# Fitting a nanobody to a UxaA family hydrolase

This site on a UxaA family hydrolase from Gilvimarinus mixes hydrophobic side chains, exposed backbone and charged groups. A binder must cover the greasy surface while compensating any polar group it strips of water. Every structure and outcome here is computed, and no binding has been measured.

Target sequence: MTSLAGPLQLLLLHPADNVLISVQNLCAGTKVEVEGLCYQMVEPIPVGYKVARFDLSVGTKIMRYGVPIGSLFHPVKAGGLVHLHNLQSDYLASHTRQSVIQQNPYRSNSGE

Starting nanobody: EVQLVESGGGLVQAGGSLRLSCVASGIGASLYAMAWYRQPPGNERDWVATIRGSKTYYADSVKGRFTVSRDNAKNTLYLQMNSLEPEDTATYYCWDLIRGIWGQGTLVTVSS

A model of the two together, with the target as the first chain:
């Protein structure tokens, strides 16, 4: 009901998530407090991207809105970007082989 | 196959009001975490407002003038814009934070 103080920069969608969602473009080095915890962006984060909530190791299931969406194949530090360069989809060959090019401007940044 | 369609944009006088709608189609989906952004002509896309569950968040530039809400029965997100200023002129987009999908946008022009 009442809006939270200050501008929103990162959002936790679900308590079980190990990623945060950026609401704004964030520069490397930006410090953000989310629910009493402080994060420092270790790299530029475009709006709408996933940011690691904790230090996460290879093999970790990434939880987004309470749902596993894939597994890390590279580790990532808290404040680091979680995206196709370190995250593999839980959808195996049949689903992930379909075109992933979307009309969504955010998704065009993932390459071809 | 998820689509978001914004509507309600148009030409409005400074000081006036306008209500934007964003209808989610092709889903039986929750509008649990949704946001509005705007892109002024020749500028980057700026965050405007977010609704997550019962919580709302606003950019400082619109706080007190804009209200985000939703009607789950109609799968519709709203942005009520009051006390409009020429600086509010932009294409307004809705964003589904859970599905990672943008709408196509609706143009709002605020004139003197």
């Amino acid at each position: 009901m009442t809006s939270l103080a200050g501008p929103l920069q990162l959002l936790l969608l679900h308590p079980a998530d190990n990623v945060l969602i950026s609401v704004q473009n964030l520069c490397a080095g930006t410090k953000v407090e989310v629910e009493g915890l402080c994060y420092q962006m270790v790299e530029p984060i475009p709006v709408g991207y996933k940011v690691a909530r904790f230090d996460l190791s290879v093999g970790t299931k990434i939880m987004r809105y309470g749902v596993p969406i894939g597994s890390l194949f590279h580790p990532v530090k808290a404040g680091g970007l979680v995206h196709l360069h370190n995250l593999q989809s839980d959808y195996l060959a049949s689903h992930t082989r379909q075109s992933v090019i979307q009309q969504n401007p955010y998704r065009s940044n993932s390459g071809e | 196959e998820v689509q978001l369609v914004e509507s309600g944009g148009g030409l409005v006088q400074a000081g006036g009001s306008l209500r934007l709608s964003c209808v989610a189609s092709g889903i039986g989906a929750s509008l649990y975490a949704m946001a509005w952004y705007r892109q002024p002509p020749g500028n980057e896309r700026d965050w405007v407002a977010t609704i997550r569950g019962s919580k709302t968040y606003y950019a400082d530039s619109v706080k007190g003038r804009f209200t985000v809400s939703r009607d789950n029965a109609k799968n519709t997100l709203y942005l009520q814009m009051n006390s409009l200023e020429p600086e509010d002129t932009a294409t307004y987009y809705c964003w589904d934070l859970i599905r990672g999908i943008w709408g196509q946008g609706t143009l709002v022009t605020v004139s003197s």

Numbering runs sequentially along each chain, without an antibody scheme. Residues belong to the binder unless labelled as the target's. Each mutant is compared with the baseline, the best design so far, and its mutations carry forward only if it becomes the new baseline.

## The CDR loops and their margins

Tyr32Val + Leu97Glu alters a CDR1 ring lying against target Tyr65 and a CDR3 residue whose backbone hydrogen-bonds to target Arg64. Predicted affinity falls sharply, and no reliable binding pose emerges. Losing aromatic packing or placing a carboxylate near hydrophobic surface could each be responsible.

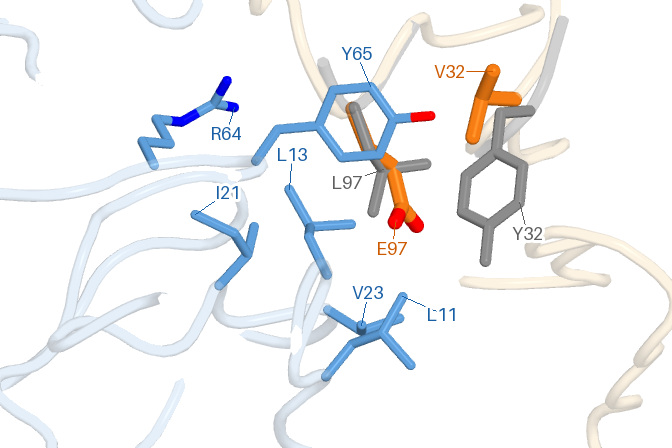
Leu97Glu and Tyr32Val laid onto the earlier pose, with old side chains gray, new ones orange and target residues, including Ile21, Arg64 and Tyr65, blue. Dashes in these pictures mark polar contacts in a single prediction; the discussion ignores those that don't recur across predictions.

In CDR2, Arg52Lys + Tyr58Glu replaces an arginine that touches target Leu11 and bonds to the target's Leu12 backbone, along with a tyrosine lacking any stable contact. Predicted affinity rises, making this the baseline. Lys52 preserves the arginine's interactions and adds a salt bridge to target Glu35, a plausible source of the gain.

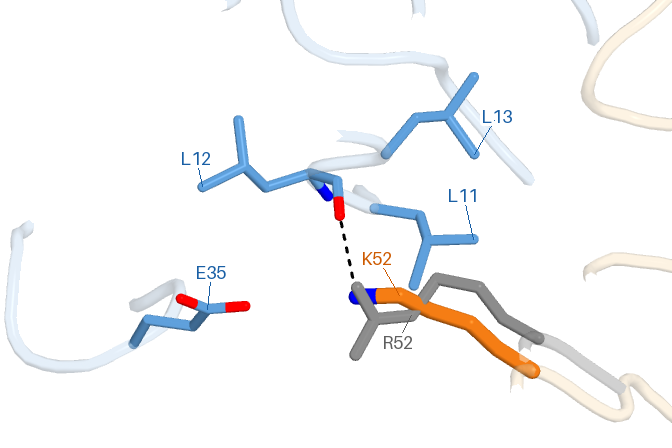
Arg52Lys beside target Leu11, Leu12, Leu13 and Glu35.

Glu58Tyr restores the original residue where glutamate has no lasting partner. Predicted affinity is essentially unchanged. Neither residue engages the target, so the preceding gain traces to Lys52. Glu58 stays in the baseline.

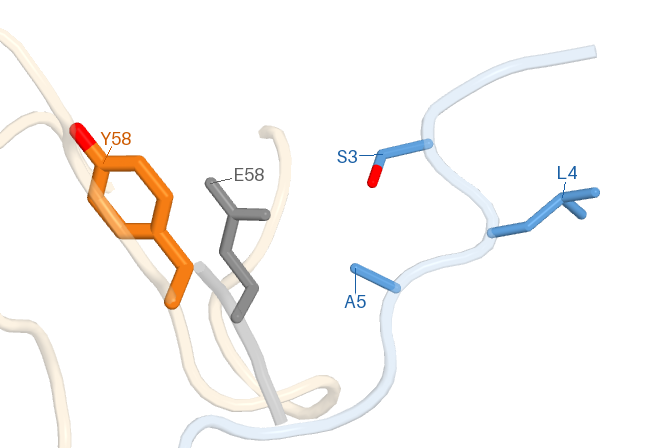
Glu58Tyr with target Ser3, Leu4 and Ala5.

Gly100His adds a side chain where CDR3 only grazes target Arg64. It is expected neither to help nor to hurt. Histidine bonds to the backbone of target Gly48 and touches target Glu112, but the Lys52 salt bridge disappears, perhaps cancelling the benefit.

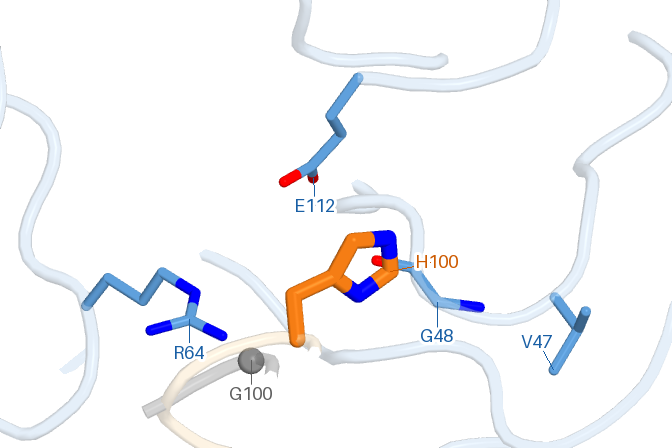
Gly100His among target Val47, Gly48, Arg64 and Glu112.

Thr56Ile changes a CDR2 residue with no persistent target contact. Predicted affinity holds level. Isoleucine also finds no partner, so its extra hydrophobic surface probably goes unused.

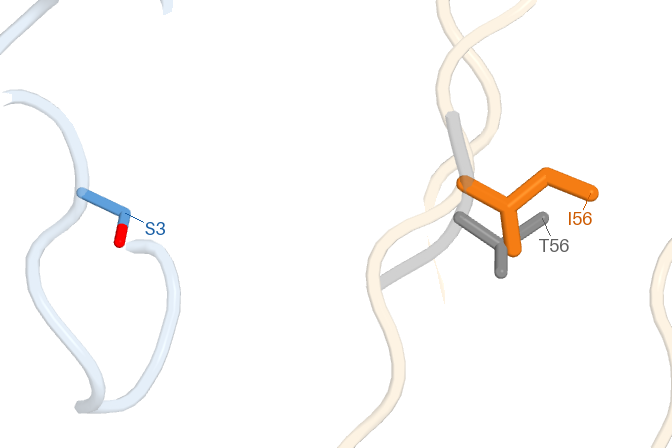
Thr56Ile with target Ser3.

## Around target Leu8 and Arg64

Thr50Trp enlarges a CDR2 residue resting on target Leu8. The mutant is expected to be a much weaker binder. It cannot be placed with confidence, which suggests that an indole overfills the space threonine occupies.

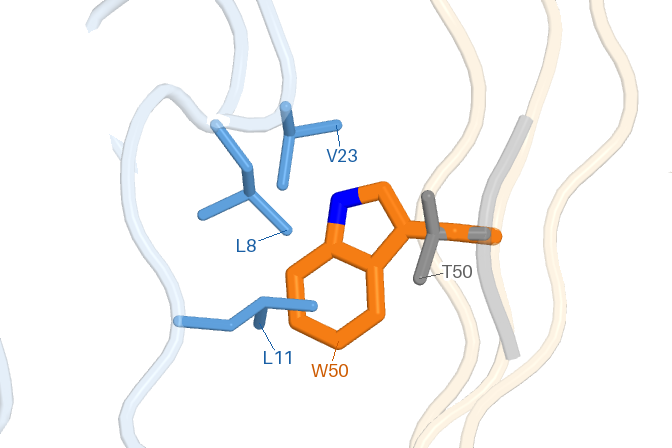
Thr50Trp with target Leu8, Leu11 and Val23.

Thr56Val + Tyr57His changes the unengaged threonine and its neighbour, whose ring contacts target Leu4 and Leu8. The pair is predicted to diminish binding greatly, leaving the pose uncertain. Because position 56 accepts isoleucine, suspicion falls on histidine, a smaller, more polar partner for leucines.

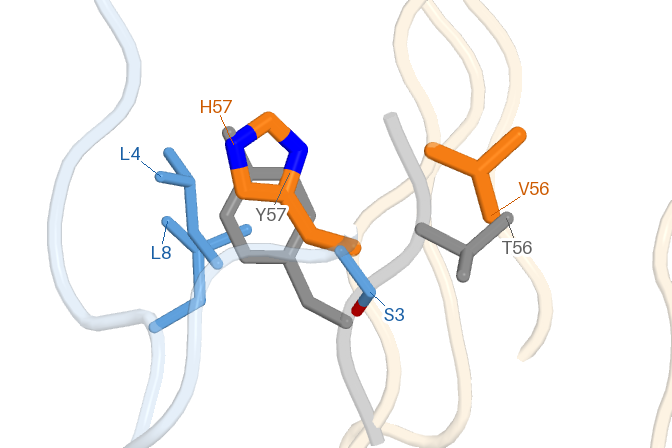
Tyr57His and Thr56Val with target Ser3, Leu4 and Leu8.

Gly100Glu revisits the glycine that brushes target Arg64. Predicted affinity is much higher, and the mutant becomes the baseline. Glu100 lies against target Arg64 and forms salt bridges with it and target Arg107. Since histidine brings no net gain here, complementary charge probably matters more than filling space.

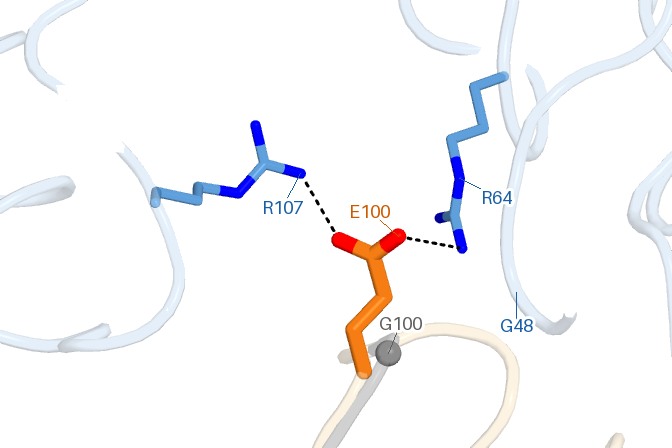
Gly100Glu with target Gly48, Arg64 and Arg107.

Tyr57Leu swaps the ring on target Leu4 and Leu8 for a branched aliphatic chain. Predicted affinity falls steeply, and no dependable pose is found. Hydrophobicity alone seems insufficient here; a broad, flat face may be needed.

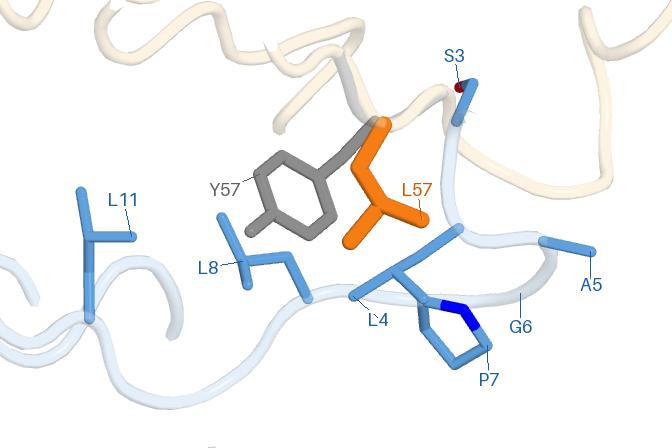
Tyr57Leu laid onto the earlier pose, near target Leu4, Leu8 and Leu11.

Lys55Leu + Ile98Trp alters a CDR2 lysine without a regular partner and a CDR3 isoleucine that touches target Tyr65 and bonds through its backbone to target Arg64. This is expected to hurt badly, and the complex has no trustworthy arrangement. Crowding by tryptophan is plausible, although the lysine's loss may contribute.

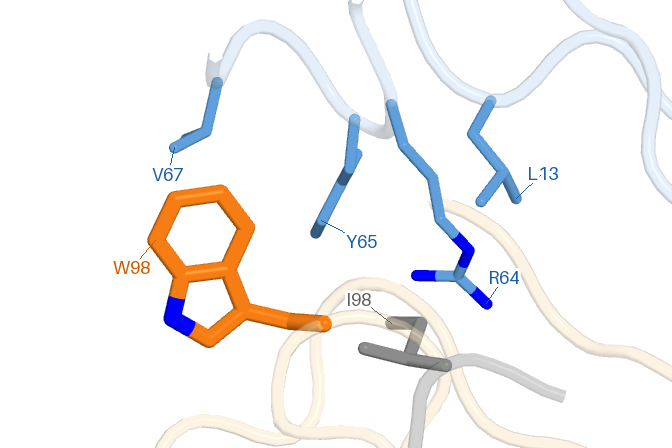
Ile98Trp with target Leu13, Arg64, Tyr65 and Val67.

Thr56Val + Tyr57Phe changes a threonine that now shares a backbone hydrogen bond with target Leu4, and the ring on target Leu4 and Leu8. Predicted affinity stays about the same, so the baseline stands. Phe57 keeps target Leu8 while the contacts with target Leu4 lapse. Set beside histidine and leucine, this suggests that the six-membered aromatic ring matters more than its hydroxyl.

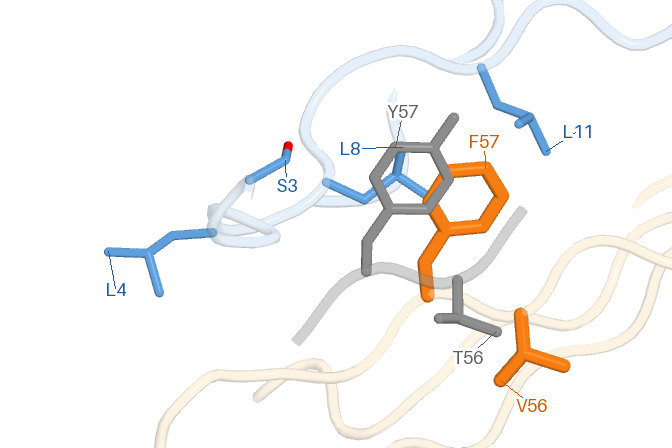
Tyr57Phe and Thr56Val with target Leu4, Leu8 and Leu11.

## Around target Tyr65 and Leu11

Ser30Phe + Leu97Tyr replaces a CDR1 serine that makes no sustained contact and the leucine whose backbone bonds to target Arg64. The combination is predicted to boost binding and becomes the baseline. In a shifted pose, Phe30 meets target Tyr65, Tyr97 covers target Leu11, Ile21 and Val23, and Glu100 trades its packing against target Arg64 for an added salt bridge to target Lys50. Greater hydrophobic burial probably helps, but neither ring can be credited alone.

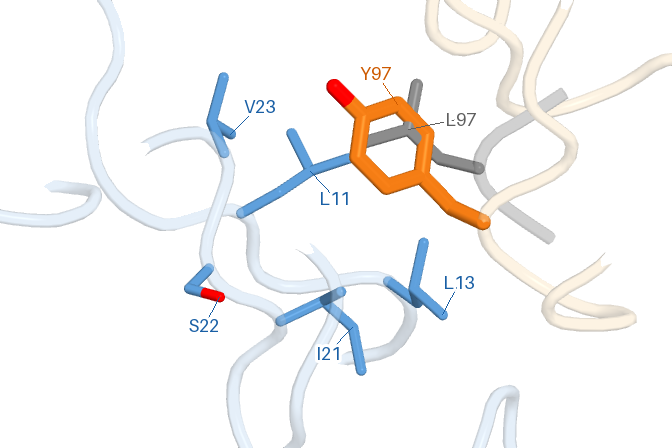
Leu97Tyr with target Leu11, Leu13, Ile21 and Val23.

Phe30Tyr + Tyr57Phe adds a hydroxyl to the ring on target Tyr65 and removes one from the ring on target Leu8. Predicted affinity is lower. Phe57 holds its contact, but the binder moves: Tyr30 only skims target Tyr65, Trp95 leaves target Gly48, and Glu100 loses target Lys50. Given the earlier tolerance of Phe57, the new hydroxyl is the likelier cause.

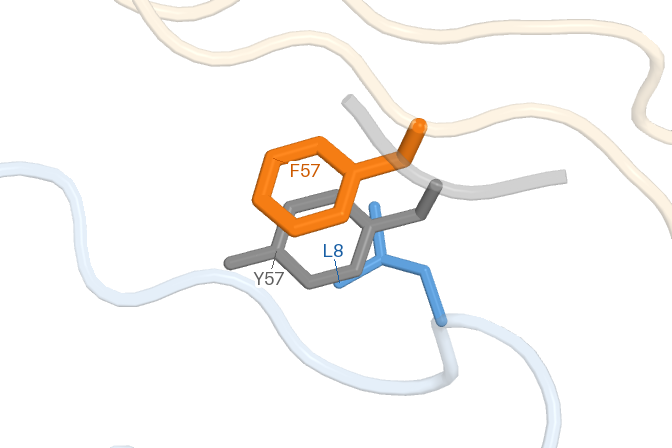
Tyr57Phe beside target Leu8.

Tyr32Leu removes the other CDR1 ring contacting target Tyr65. This mutant is expected to be a weaker binder. Leucine still reaches that tyrosine, but Phe30 slips off it, and Lys52 loses its hydrogen bond and salt bridge despite new contacts elsewhere. Tyr32 may therefore help orient the whole nanobody.

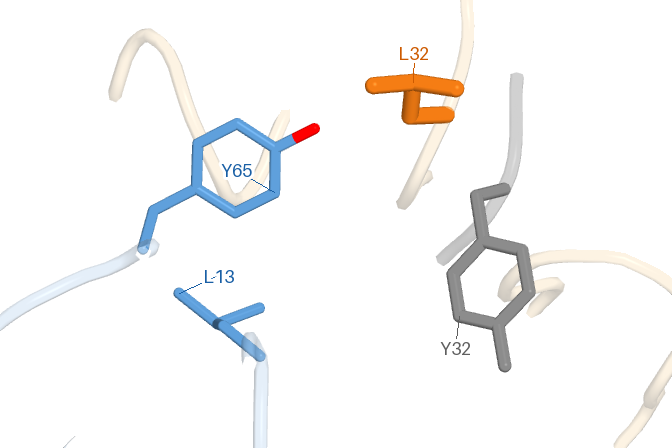
Tyr32Leu with target Leu13 and Tyr65.

Phe30Thr + Glu100Gln exchanges a ring on target Tyr65 and the carboxylate bridging target Lys50 and Arg64. Predicted affinity falls. Thr30 finds no steady partner, Gln100 touches target Arg64 without salt bridges, and Trp95 loses target Gly48. An amide mimics glutamate's shape without its charge, though either mutation could explain the decline.

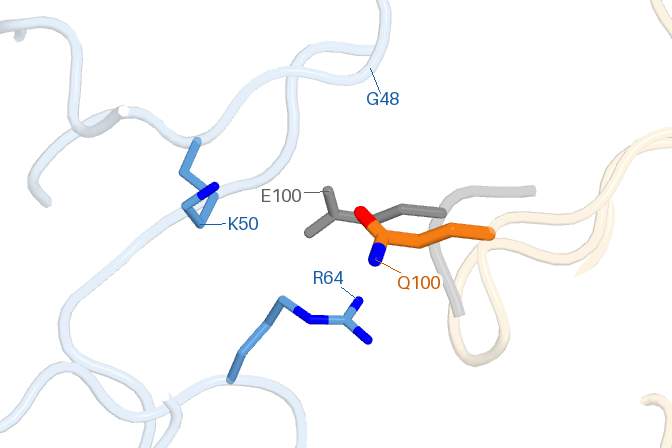
Glu100Gln with target Gly48, Lys50 and Arg64.

Ile98Phe + Glu100Tyr changes that same glutamate and the isoleucine now nestled against target Leu13 and Tyr65. Together they are expected to hurt severely. Phe98 retains target Tyr65 and its backbone bond but loses target Leu13, while Tyr100 hydrogen-bonds to target Arg64. The pose changes, detaching Phe30 and Trp95 from their partners. Added bulk and lost charge may both contribute.

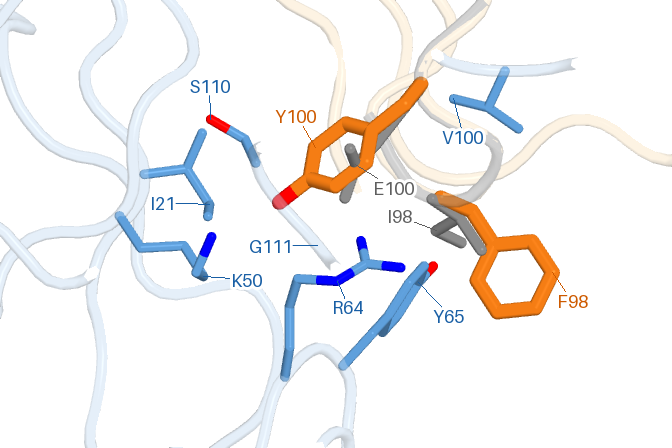
Glu100Tyr and Ile98Phe, with the old binder laid onto the new pose, near target Lys50, Arg64 and Tyr65.

Ala33Trp + Thr50Ile enlarges a CDR1 alanine that scarcely reaches target Leu11 and Leu13, and the threonine on target Leu8. Predicted affinity is far lower. Trp33 contacts target Leu11 and Leu13, and Ile50 meets target Val23, but the displaced binder lifts Phe30 and Tyr32 off target Tyr65. The new packing apparently costs more than it returns.

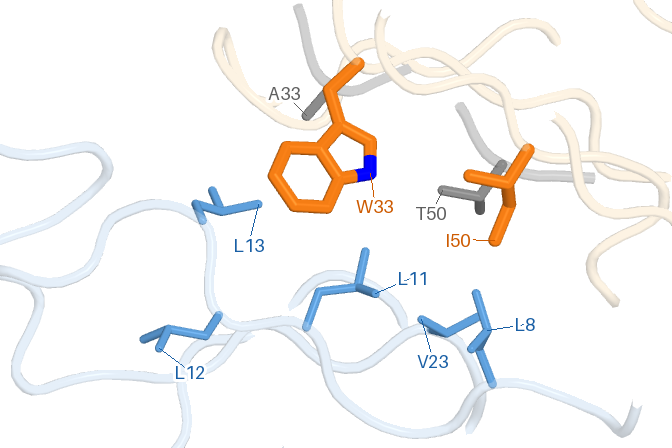
Ala33Trp and Thr50Ile with target Leu8, Leu11, Leu13 and Val23.

Ala33Gln changes only that alanine at the edge of target Leu11 and Leu13. It is predicted to diminish binding markedly. Glutamine bonds to the backbone of target Leu13, yet the pose shifts, both CDR1 rings again leave target Tyr65, and Lys52 loses target Leu11. The repeated pattern suggests that position 33 must stay small for its neighbours to seat.

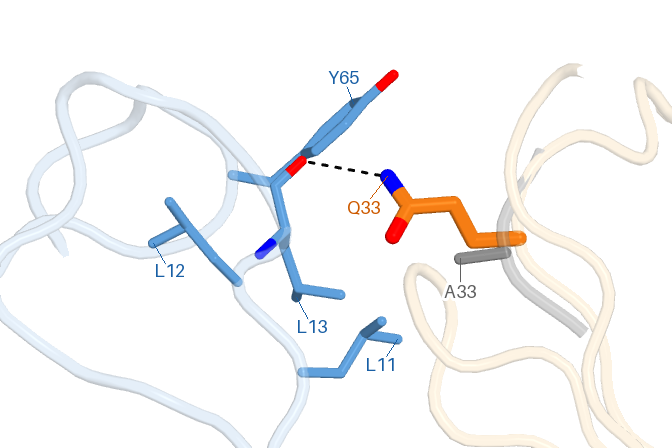
Ala33Gln with target Leu11, Leu12, Leu13 and Tyr65.

## The whole interface

The best design carries Ser30Phe + Arg52Lys + Tyr58Glu + Leu97Tyr + Gly100Glu. Its interface is confidently modelled, and it is expected to be a much stronger binder than the starting nanobody.

Final sequence: EVQLVESGGGLVQAGGSLRLSCVASGIGAFLYAMAWYRQPPGNERDWVATIKGSKTYEADSVKGRFTVSRDNAKNTLYLQMNSLEPEDTATYYCWDYIREIWGQGTLVTVSS

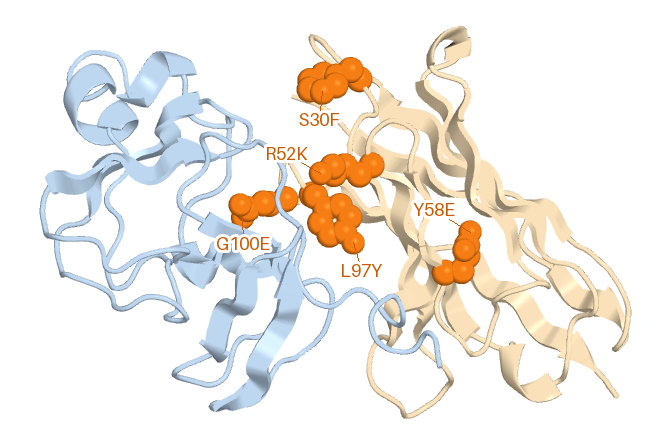
The final complex, with the target pale blue, the binder pale orange and side chains that differ from the start as orange spheres.

The predictions favor aromatic cover for this target's hydrophobic surface: Phe30 and Tyr32 on target Tyr65, Tyr97 across target Leu11, Ile21 and Val23, and tyrosine or perhaps phenylalanine at 57 on target Leu8. They also favor matched charges, with Lys52 facing target Glu35 and Glu100 facing target Lys50 and Arg64. Ile98 supplies both packing and a backbone hydrogen bond. Framework Tyr37 and Trp47, around target Val23, and Trp95, on target Gly48, complete the interface, though no mutant tests them.

The modelled results argue against enlarging Ala33 or putting tryptophan at 50 and, less certainly, against aromatic bulk at 98, an acid at 97 or a neutral residue at 100. They also discourage aliphatic replacements at 32 and 57, while the changes tried at 56 and 58 appear to offer little. Above all, they favor new contacts that leave the rest of the interface seated.